The starting design was a nanobody modelled against a DUF3558 domain-containing protein from Amycolatopsis, possibly a single domain of it. It sat across the target's strands and an adjoining helical surface, using all three CDR loops and part of its framework.

Target sequence: MWRPTKSDNGCASQKHGFGSVSIYLVPEAGIDQLSPGQGSKIPTRVGSREAVEIPGDAGKQACTVAIAVTKGSRMTASTSLNKGTNEEACALSREIATAAEPELPRGN

Starting nanobody: DVQLQASGGGSVQAGGSLRLSCVASQNILGEGVAGWYRQVPGSQRERVALIFVDLKFRAGSVEGRFTISRDNAKNSIYLQMNNLKPEDSAVYYCRAFDGKYYWGQGTQVTVSS

In silico complex, binder last:
Amino acid sequence: MWRPTKSDNGCASQKHGFGSVSIYLVPEAGIDQLSPGQGSKIPTRVGSREAVEIPGDAGKQACTVAIAVTKGSRMTASTSLNKGTNEEACALSREIATAAEPELPRGN
Amino acid sequence: DVQLQASGGGSVQAGGSLRLSCVASQNILGEGVAGWYRQVPGSQRERVALIFVDLKFRAGSVEGRFTISRDNAKNSIYLQMNNLKPEDSAVYYCRAFDGKYYWGQGTQVTVSS
Repeated sequence: MWRPTKSDNGCASQKHGFGSVSIYLVPEAGIDQLSPGQGSKIPTRVGSREAVEIPGDAGKQACTVAIAVTKGSRMTASTSLNKGTNEEACALSREIATAAEPELPRGN
Repeated sequence: DVQLQASGGGSVQAGGSLRLSCVASQNILGEGVAGWYRQVPGSQRERVALIFVDLKFRAGSVEGRFTISRDNAKNSIYLQMNNLKPEDSAVYYCRAFDGKYYWGQGTQVTVSS
């Protein structure tokens, strides 16, 4: 069973045997200010927005995709899998980030 | 193995409405990531809508017309399709992001002008 966690700036959900998924808006820090837990930021784009992908951010079966909302704010989508690969985690994080991008606020 | 069954397609005139349903054989459509995709012959599948917990996302091409929803008690997601246009004609597929599974068969939507 998926166990969701909700907050003012996003949500997460986890399931035994799968892992966890989260999406959060970070209004106080942009993608330049993001410090990976592990791995390195790989520059990319989501739609017309600057973004970074961080394979292995939270470990060897994890991936974060972050989109610049403004210079000083970002959205992050993260996946951590119980089994699988960084690329499988990146694929899901990328799917969420790409789906969310049109809904993000316009920057200044 | 988990199976996903999409249904509710059919033929409708432009401006009409349809509601697609997707039921899973196990509890995989709950508060995880799930979505609707569509494909026209000769093209790649495109994401139409995605749901995650309370968050709902939709493609720009269906903005304001399509709504994804979830019923955890029925282990199902839905796609409410309003103000249908001929360019919405496609085979529609549902997907849950919960480990291994295949897309399964889709449901045909045909919108006539």

Residues are numbered sequentially along each chain, without an antibody numbering scheme. All structures here were computed, and the effect of each change was inferred from those predictions rather than measured.

On the strand side, the binder's CDR2 residues Phe52 to Leu55 gathered around the target's Cys11, while its Asp54 and Asp98 formed salt bridges with the target's Lys6 and Lys15. On the helical side, the binder's Val33, Leu50, Phe57 and Phe97 covered a stretch from the target's Leu92 to Glu103. Framework residues Tyr37 and Arg47 both engaged the target's Glu95. This design was the initial running best.

The first candidate had tyrosine in place of the binder's Phe52, tryptophan in place of Val53 and glutamine in place of Leu55. All had touched the target's Cys11, with Phe52 also covering Ala12, Ser13 and Val21 through Ile23, and Val53 reaching Pro4 and Lys6. Predicted affinity was far lower, and no reliable pose emerged. Added bulk and polarity may have disrupted the fit, though no single change could be blamed.

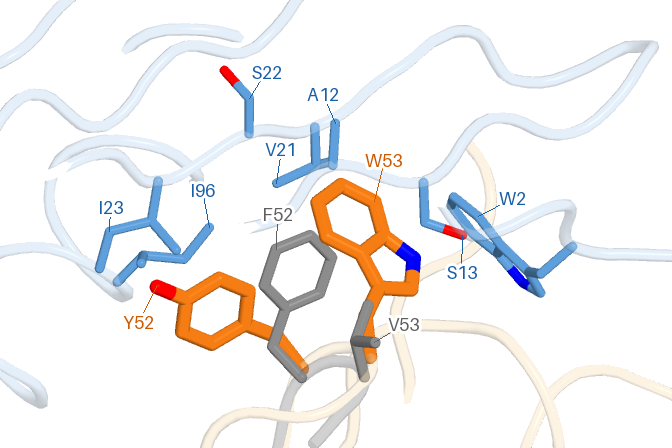
Tryptophan in place of Val53 and tyrosine in place of Phe52, overlaid on the earlier pose near target Ser13, Val21 and Ile23, with old side chains gray, new ones orange and target residues blue. In every panel, a dashed line is a polar contact in that particular model; the text counts only contacts that most of the models share.

Next came lysine in place of the binder's Phe57, whose ring lay against the target's Ala99, Ala100 and Glu103. This was predicted to be very harmful, and the binder could not be placed with confidence. Lysine might have paired with the glutamate, but a flexible, charged chain is probably a poor cover for the alanines.

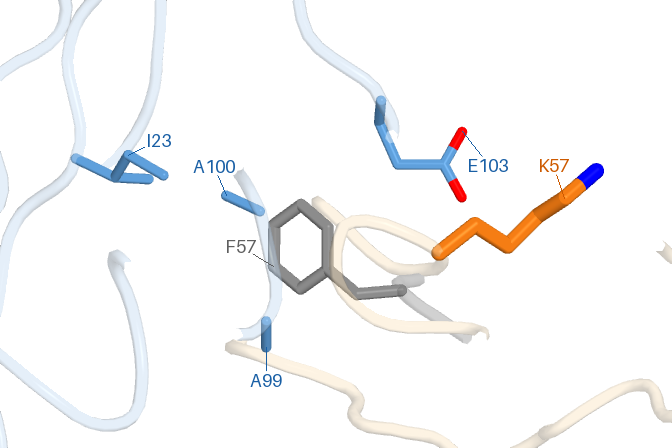
Lysine in place of Phe57, overlaid on the earlier pose beside target Ala99, Ala100 and Glu103.

With alanine in place of the binder's Leu55, which rested on the target's Cys11, predicted affinity fell sharply. Alanine only grazed the cysteine, suggesting that leucine's reach supplied useful hydrophobic packing.

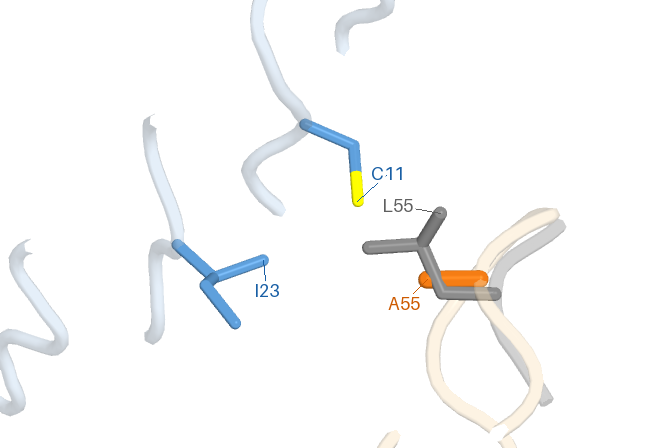
Alanine in place of Leu55, with target Cys11 and Ile23.

Another candidate combined valine in place of the binder's Ile28, glutamine in place of Asp54 and isoleucine in place of Leu55. Ile28 had brushed the target's Trp2 and Lys15, Asp54 had paired with Lys6, and Leu55 had met Cys11. The combination was predicted to be harmful. The new residues kept the same neighbours, but neutral glutamine could not form the salt bridge, a plausible cost that was not tested alone.

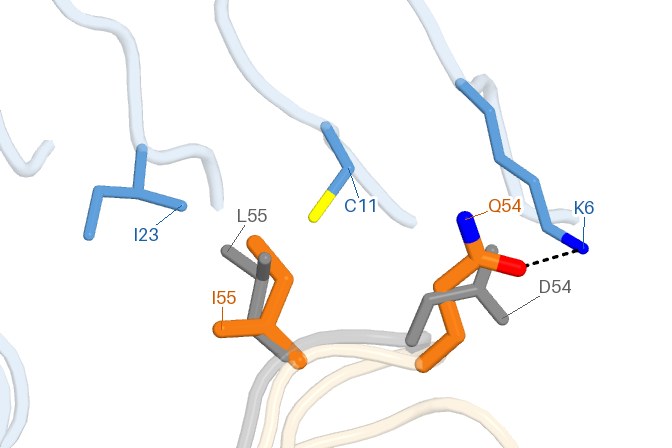
Glutamine in place of Asp54 and isoleucine in place of Leu55, near target Lys6 and Cys11.

Asparagine in place of the binder's Glu31 was tried with leucine in place of Val33 and isoleucine in place of Val53. Glu31 had touched the target's Pro4 and made a backbone hydrogen bond with Ser13; Val33 had met Leu92 and Ile96, and Val53 Pro4, Lys6 and Cys11. Predicted affinity was much lower. Those contacts survived, and Ile53 even spread to the target's Ala12 and Ser13, but the binder's Asn27 lost its backbone hydrogen bond to Lys15 and Asp54 its packing against Lys6. The larger side chains may have nudged the loops out of position.

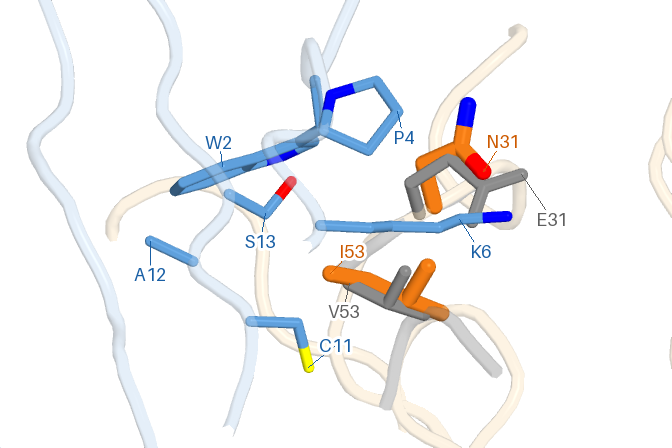
Isoleucine in place of Val53 and asparagine in place of Glu31, near target Trp2, Pro4, Cys11 and Ser13.

Tyrosine in place of the binder's Arg58, which only skimmed the target's Glu103, was predicted to be harmful. Tyrosine made no firmer contact. The binder's Glu63 now lay near Glu103, and its Tyr37 and Phe97 no longer pressed against the target's Glu95, so charge repulsion and a shifted fit may have contributed.

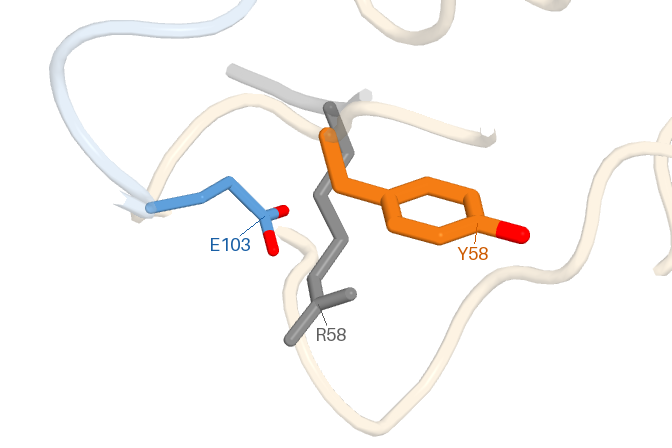
Tyrosine in place of Arg58, beside target Glu103.

The following candidate put aspartate in place of the binder's Phe52, the ring spread over the target's Cys11 to Ser13 and Val21 to Ile23. Predicted affinity dropped steeply, with no dependable pose. Burying a charge on this largely nonpolar patch would probably be costly.

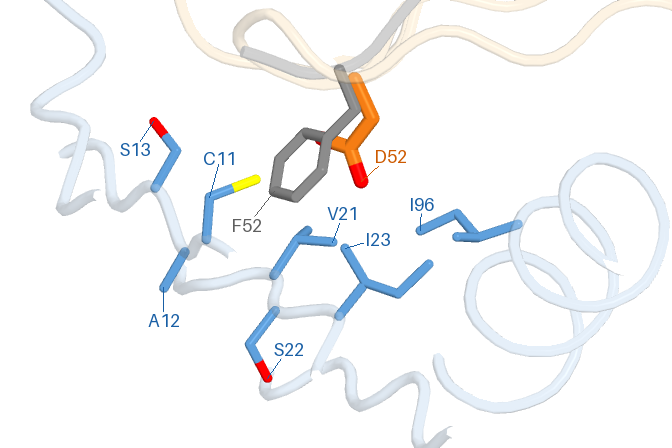
Aspartate in place of Phe52, overlaid on the earlier pose near target Cys11, Val21, Ile23 and Ile96.

Isoleucine in place of the binder's Leu50, which sat against the target's Ile96 and Ala99, was predicted to be strongly harmful. Isoleucine left both for the target's Glu95, which lost its salt bridge with the binder's Arg47 and gained one with the binder's Arg95. Branching closer to the backbone apparently changed how the binder sat on the helix.

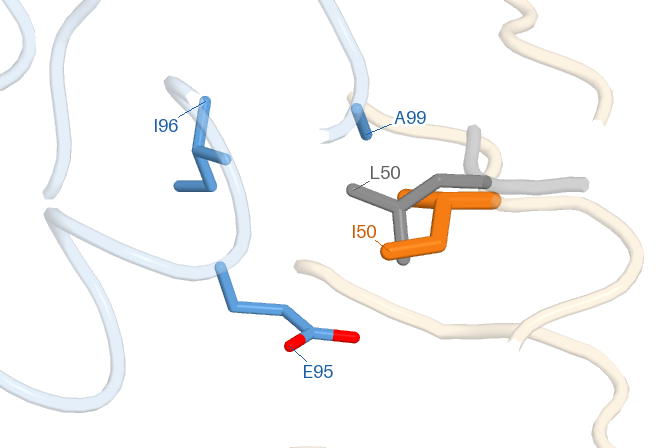
Isoleucine in place of Leu50, with target Glu95, Ile96 and Ala99.

Asparagine in place of the binder's Glu31 and isoleucine in place of Val53 returned, now with isoleucine in place of Phe52. The old residues had covered the target's strands around Pro4, Cys11 and Ser13. Predicted affinity was far lower. Ile52 gave up the strands for the target's Ile96, while the binder's Val33 lost Ile96 and Asp54 no longer lay against Lys6. The other two changes had already appeared in a poorly rated candidate, so this said little about Ile52 itself.

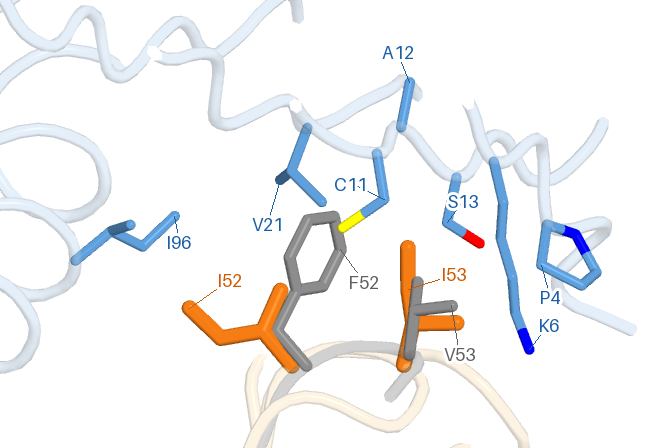
Isoleucine in place of both Val53 and Phe52, near target Pro4, Cys11, Ser13 and Ile96.

The next candidate had tyrosine in place of the binder's Phe57, glycine in place of Arg58 and asparagine in place of Gly99. Phe57 had covered the target's Ala99, Ala100 and Glu103, while Arg58 grazed Glu103 and Gly99 grazed Phe18. The set was predicted to be helpful, and all three changes were carried into a new running best. Tyrosine kept the ring's contacts, Gly58 stayed marginal, and Asn99 brushed the target's Gly17 and Phe18. Such similar contacts did not explain the gain or reveal which change produced it.

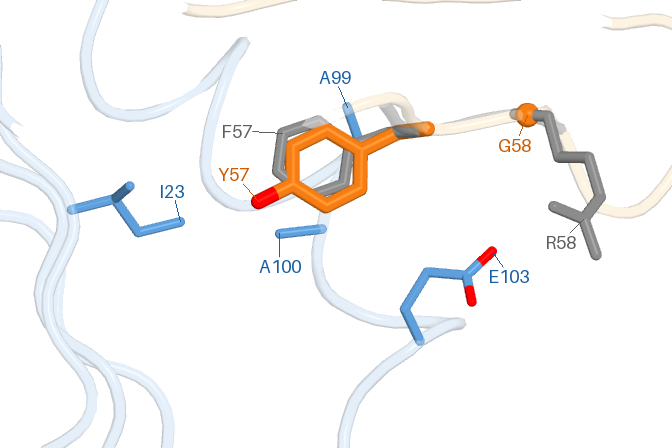
Tyrosine in place of Phe57 and glycine in place of Arg58, beside target Ala99, Ala100 and Glu103.

On this background, tyrosine in place of the binder's Leu55, still against the target's Cys11, lowered predicted affinity. The ring kept Cys11 and reached the target's Gly10 and Ile23 as well. Given the alanine result, the site seemed to prefer leucine's size and shape to either a smaller or a larger group.

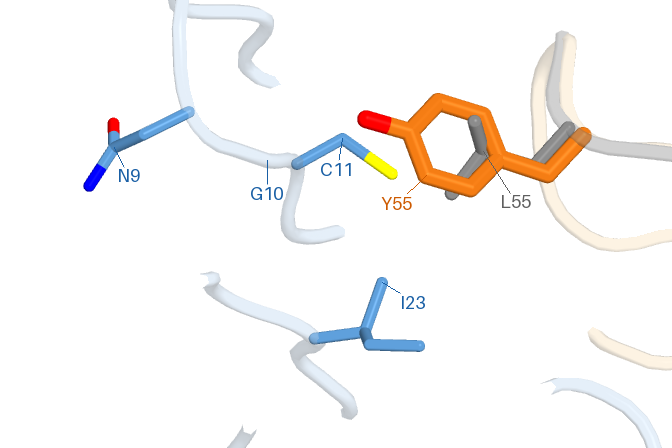
Tyrosine in place of Leu55, with target Gly10, Cys11 and Ile23.

Tryptophan in place of the binder's Phe52 enlarged the ring lying over the target's Cys11 to Ser13 and Val21 to Ile23. It was predicted to be very harmful and left the pose uncertain. There was probably too little room for the double ring.

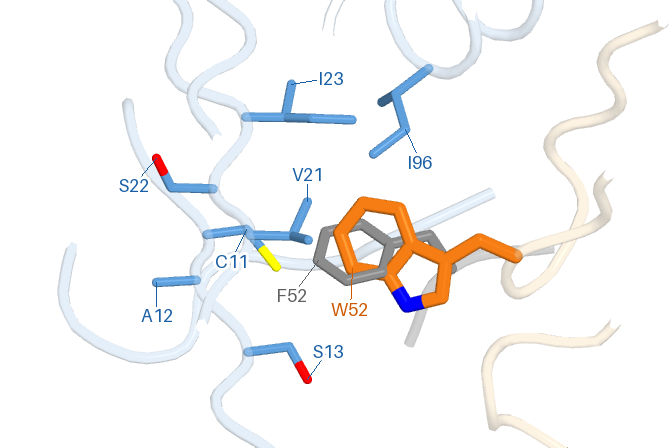
Tryptophan in place of Phe52, overlaid on the earlier pose near target Cys11, Ser13, Val21 and Ile23.

Valine in place of the binder's Phe52 put a small side chain at that same strand contact. Predicted affinity was higher, and the change joined the running best. Val52 touched only the target's Ile96, but the binder's Val33 gained Val21, Glu31 formed a salt bridge with Lys6, and Tyr101 settled against Glu88. Although the binder's Val53 lost Pro4 and Phe97 lost Glu95, a compact nonpolar residue may have let the whole surface seat better. That would fit the tryptophan and aspartate results, with isoleucine's showing clouded by its companion changes.

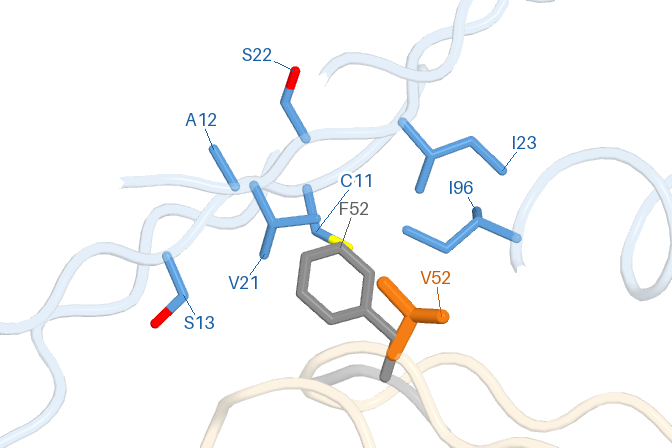
Valine in place of Phe52, with target Cys11, Val21, Ile23 and Ile96.

Methionine in place of the binder's Tyr57, which covered the target's Ala99, Ala100 and Glu103, brought a large fall in predicted affinity. Methionine reached the same residues, yet the binder's Val33 lost Leu92, Leu55 moved from Cys11 to Ile23, and Tyr101 lost its packing against Glu88. Together with lysine, this suggested that a flat, rigid ring steadied the pose better than a flexible chain.

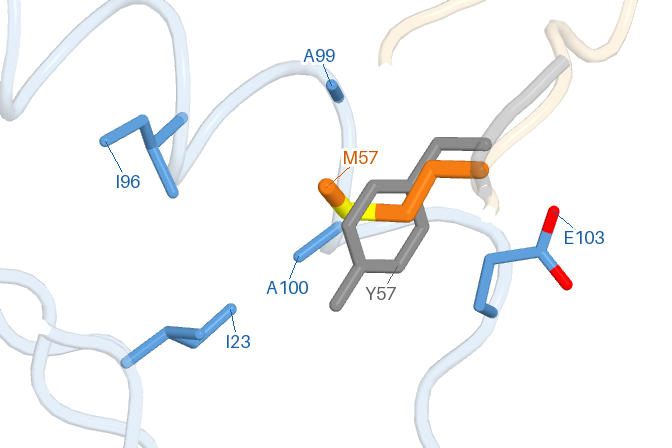
Methionine in place of Tyr57, near target Ala99, Ala100 and Glu103.

A further candidate carried alanine in place of the binder's Leu55, threonine in place of Arg95 and glycine in place of Tyr101. Leu55 had touched the target's Cys11, and Arg95 had no lasting partner. Tyr101 had lain against the target's Glu88 and Leu92, hydrogen bonding to the Glu88 backbone. The trio was predicted to be strongly harmful. None of the replacements held a consistent target contact, so lost packing at both ends of the interface was the likely cause.

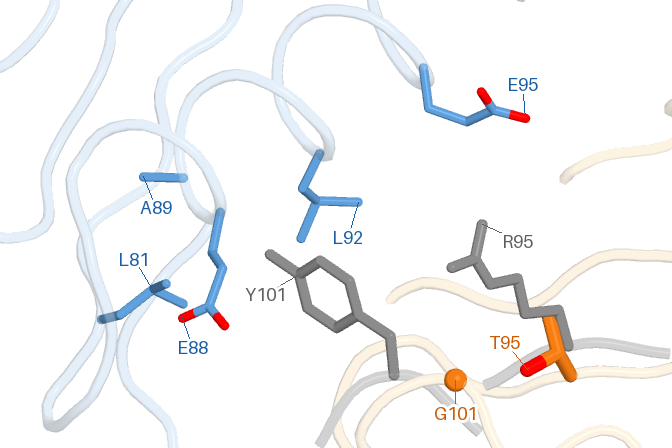
Glycine in place of Tyr101 and threonine in place of Arg95, near target Glu88, Leu92 and Glu95.

With tryptophan in place of the binder's Asp54, which by now touched the target's Lys6 without a salt bridge, predicted affinity was lower. Tryptophan added contacts with the target's Pro4 and Cys11, but the binder's Glu31 lost its salt bridge to Lys6 and Tyr101 its packing on the helix. As with glutamine earlier, removing an acid beside the lysine may have mattered, here compounded by bulk.

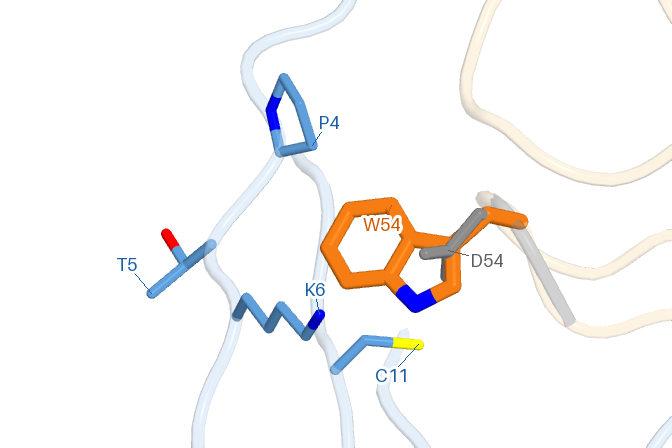
Tryptophan in place of Asp54, with target Pro4, Lys6 and Cys11.

Leucine in place of the binder's Gly30, in faint contact with the target's Trp2, was predicted to be very harmful. Leucine came no closer to packing there, while the binder's Asn27 lost its hydrogen bond to Lys15 and Val33 lost Leu92 and Ile96. Glycine may have allowed a CDR1 shape that leucine could not adopt.

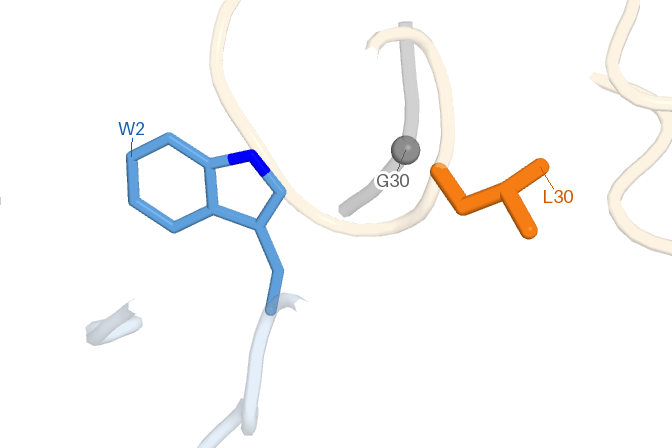
Leucine in place of Gly30, beside target Trp2.

Isoleucine in place of the binder's Leu50 was then tried on the current running best, where leucine spanned the target's Glu95, Ile96 and Ala99. Predicted affinity was again far lower. Isoleucine kept only Ala99, and the binder's Val33 came away from Leu92 and Ile96. Leucine's shape thus appeared to matter on both backgrounds.

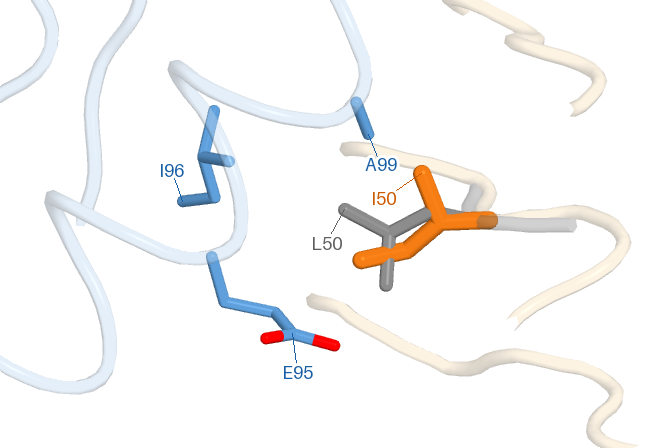
Isoleucine in place of Leu50, near target Glu95, Ile96 and Ala99.

Asparagine in place of the binder's Tyr101 altered the residue that lay against the target's Glu88 and Leu92 and bonded to the Glu88 backbone. Predicted affinity fell a long way. Asparagine found no stable partner, and the binder's Val33 lost Ile96. Like glycine, it was probably too short to supply either the packing or the hydrogen bond.

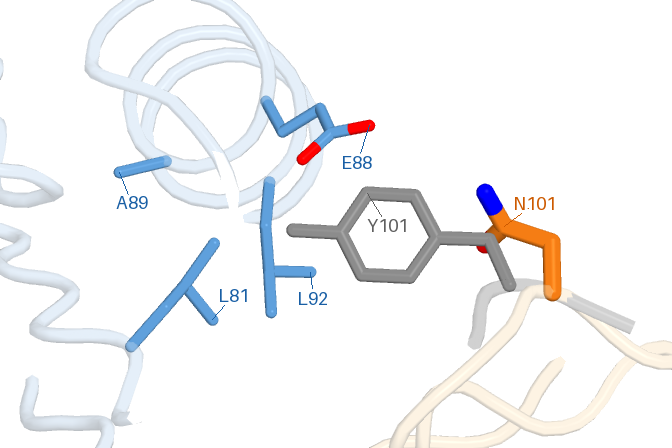
Asparagine in place of Tyr101, with target Glu88, Ala89 and Leu92.

The best design overall carried valine in place of Phe52, tyrosine in place of Phe57, glycine in place of Arg58 and asparagine in place of Gly99. Its interface was modelled with confidence, and its predicted affinity was far higher than that of the start.

Final nanobody: DVQLQASGGGSVQAGGSLRLSCVASQNILGEGVAGWYRQVPGSQRERVALIVVDLKYGAGSVEGRFTISRDNAKNSIYLQMNNLKPEDSAVYYCRAFDNKYYWGQGTQVTVSS

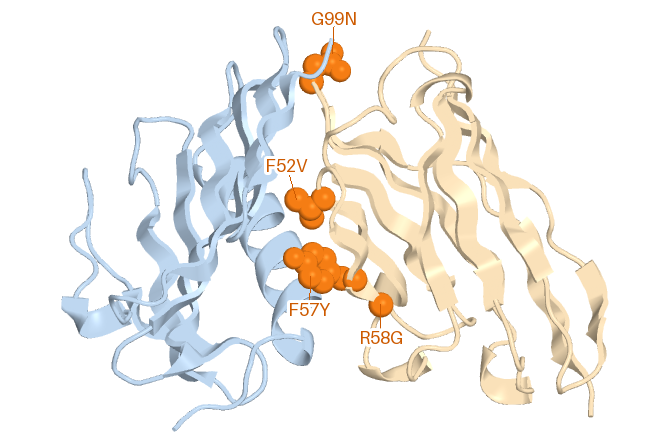
The whole final complex, with the target pale blue, the binder pale orange and side chains that differ from the start as orange spheres.

For this target, the predictions favor closely fitted nonpolar side chains at the centre: the binder's Val33, Leu50 and Val52 around the target's Ile96, and Leu55 on its Cys11. They favor aromatic rings at either end of the helical patch, with phenylalanine or tyrosine at binder position 57 over the target's Ala99 and Ala100, and tyrosine at 101 reaching Glu88 and Leu92. The preferred design also kept acidic Glu31 and Asp54 near the target's Lys6, Asp98 paired with its Lys15, and Tyr37 and Arg47 on its Glu95, though the last three binder residues were never varied.

The predictions argue against aspartate or tryptophan at binder position 52, isoleucine at 50, a much smaller or larger residue at 55, bulk at 30 or 54, flexible chains at 57 and short ones at 101. They also favor judging each change across the whole interface, since a residue that touched more of the target often did so while its neighbours lost their hold.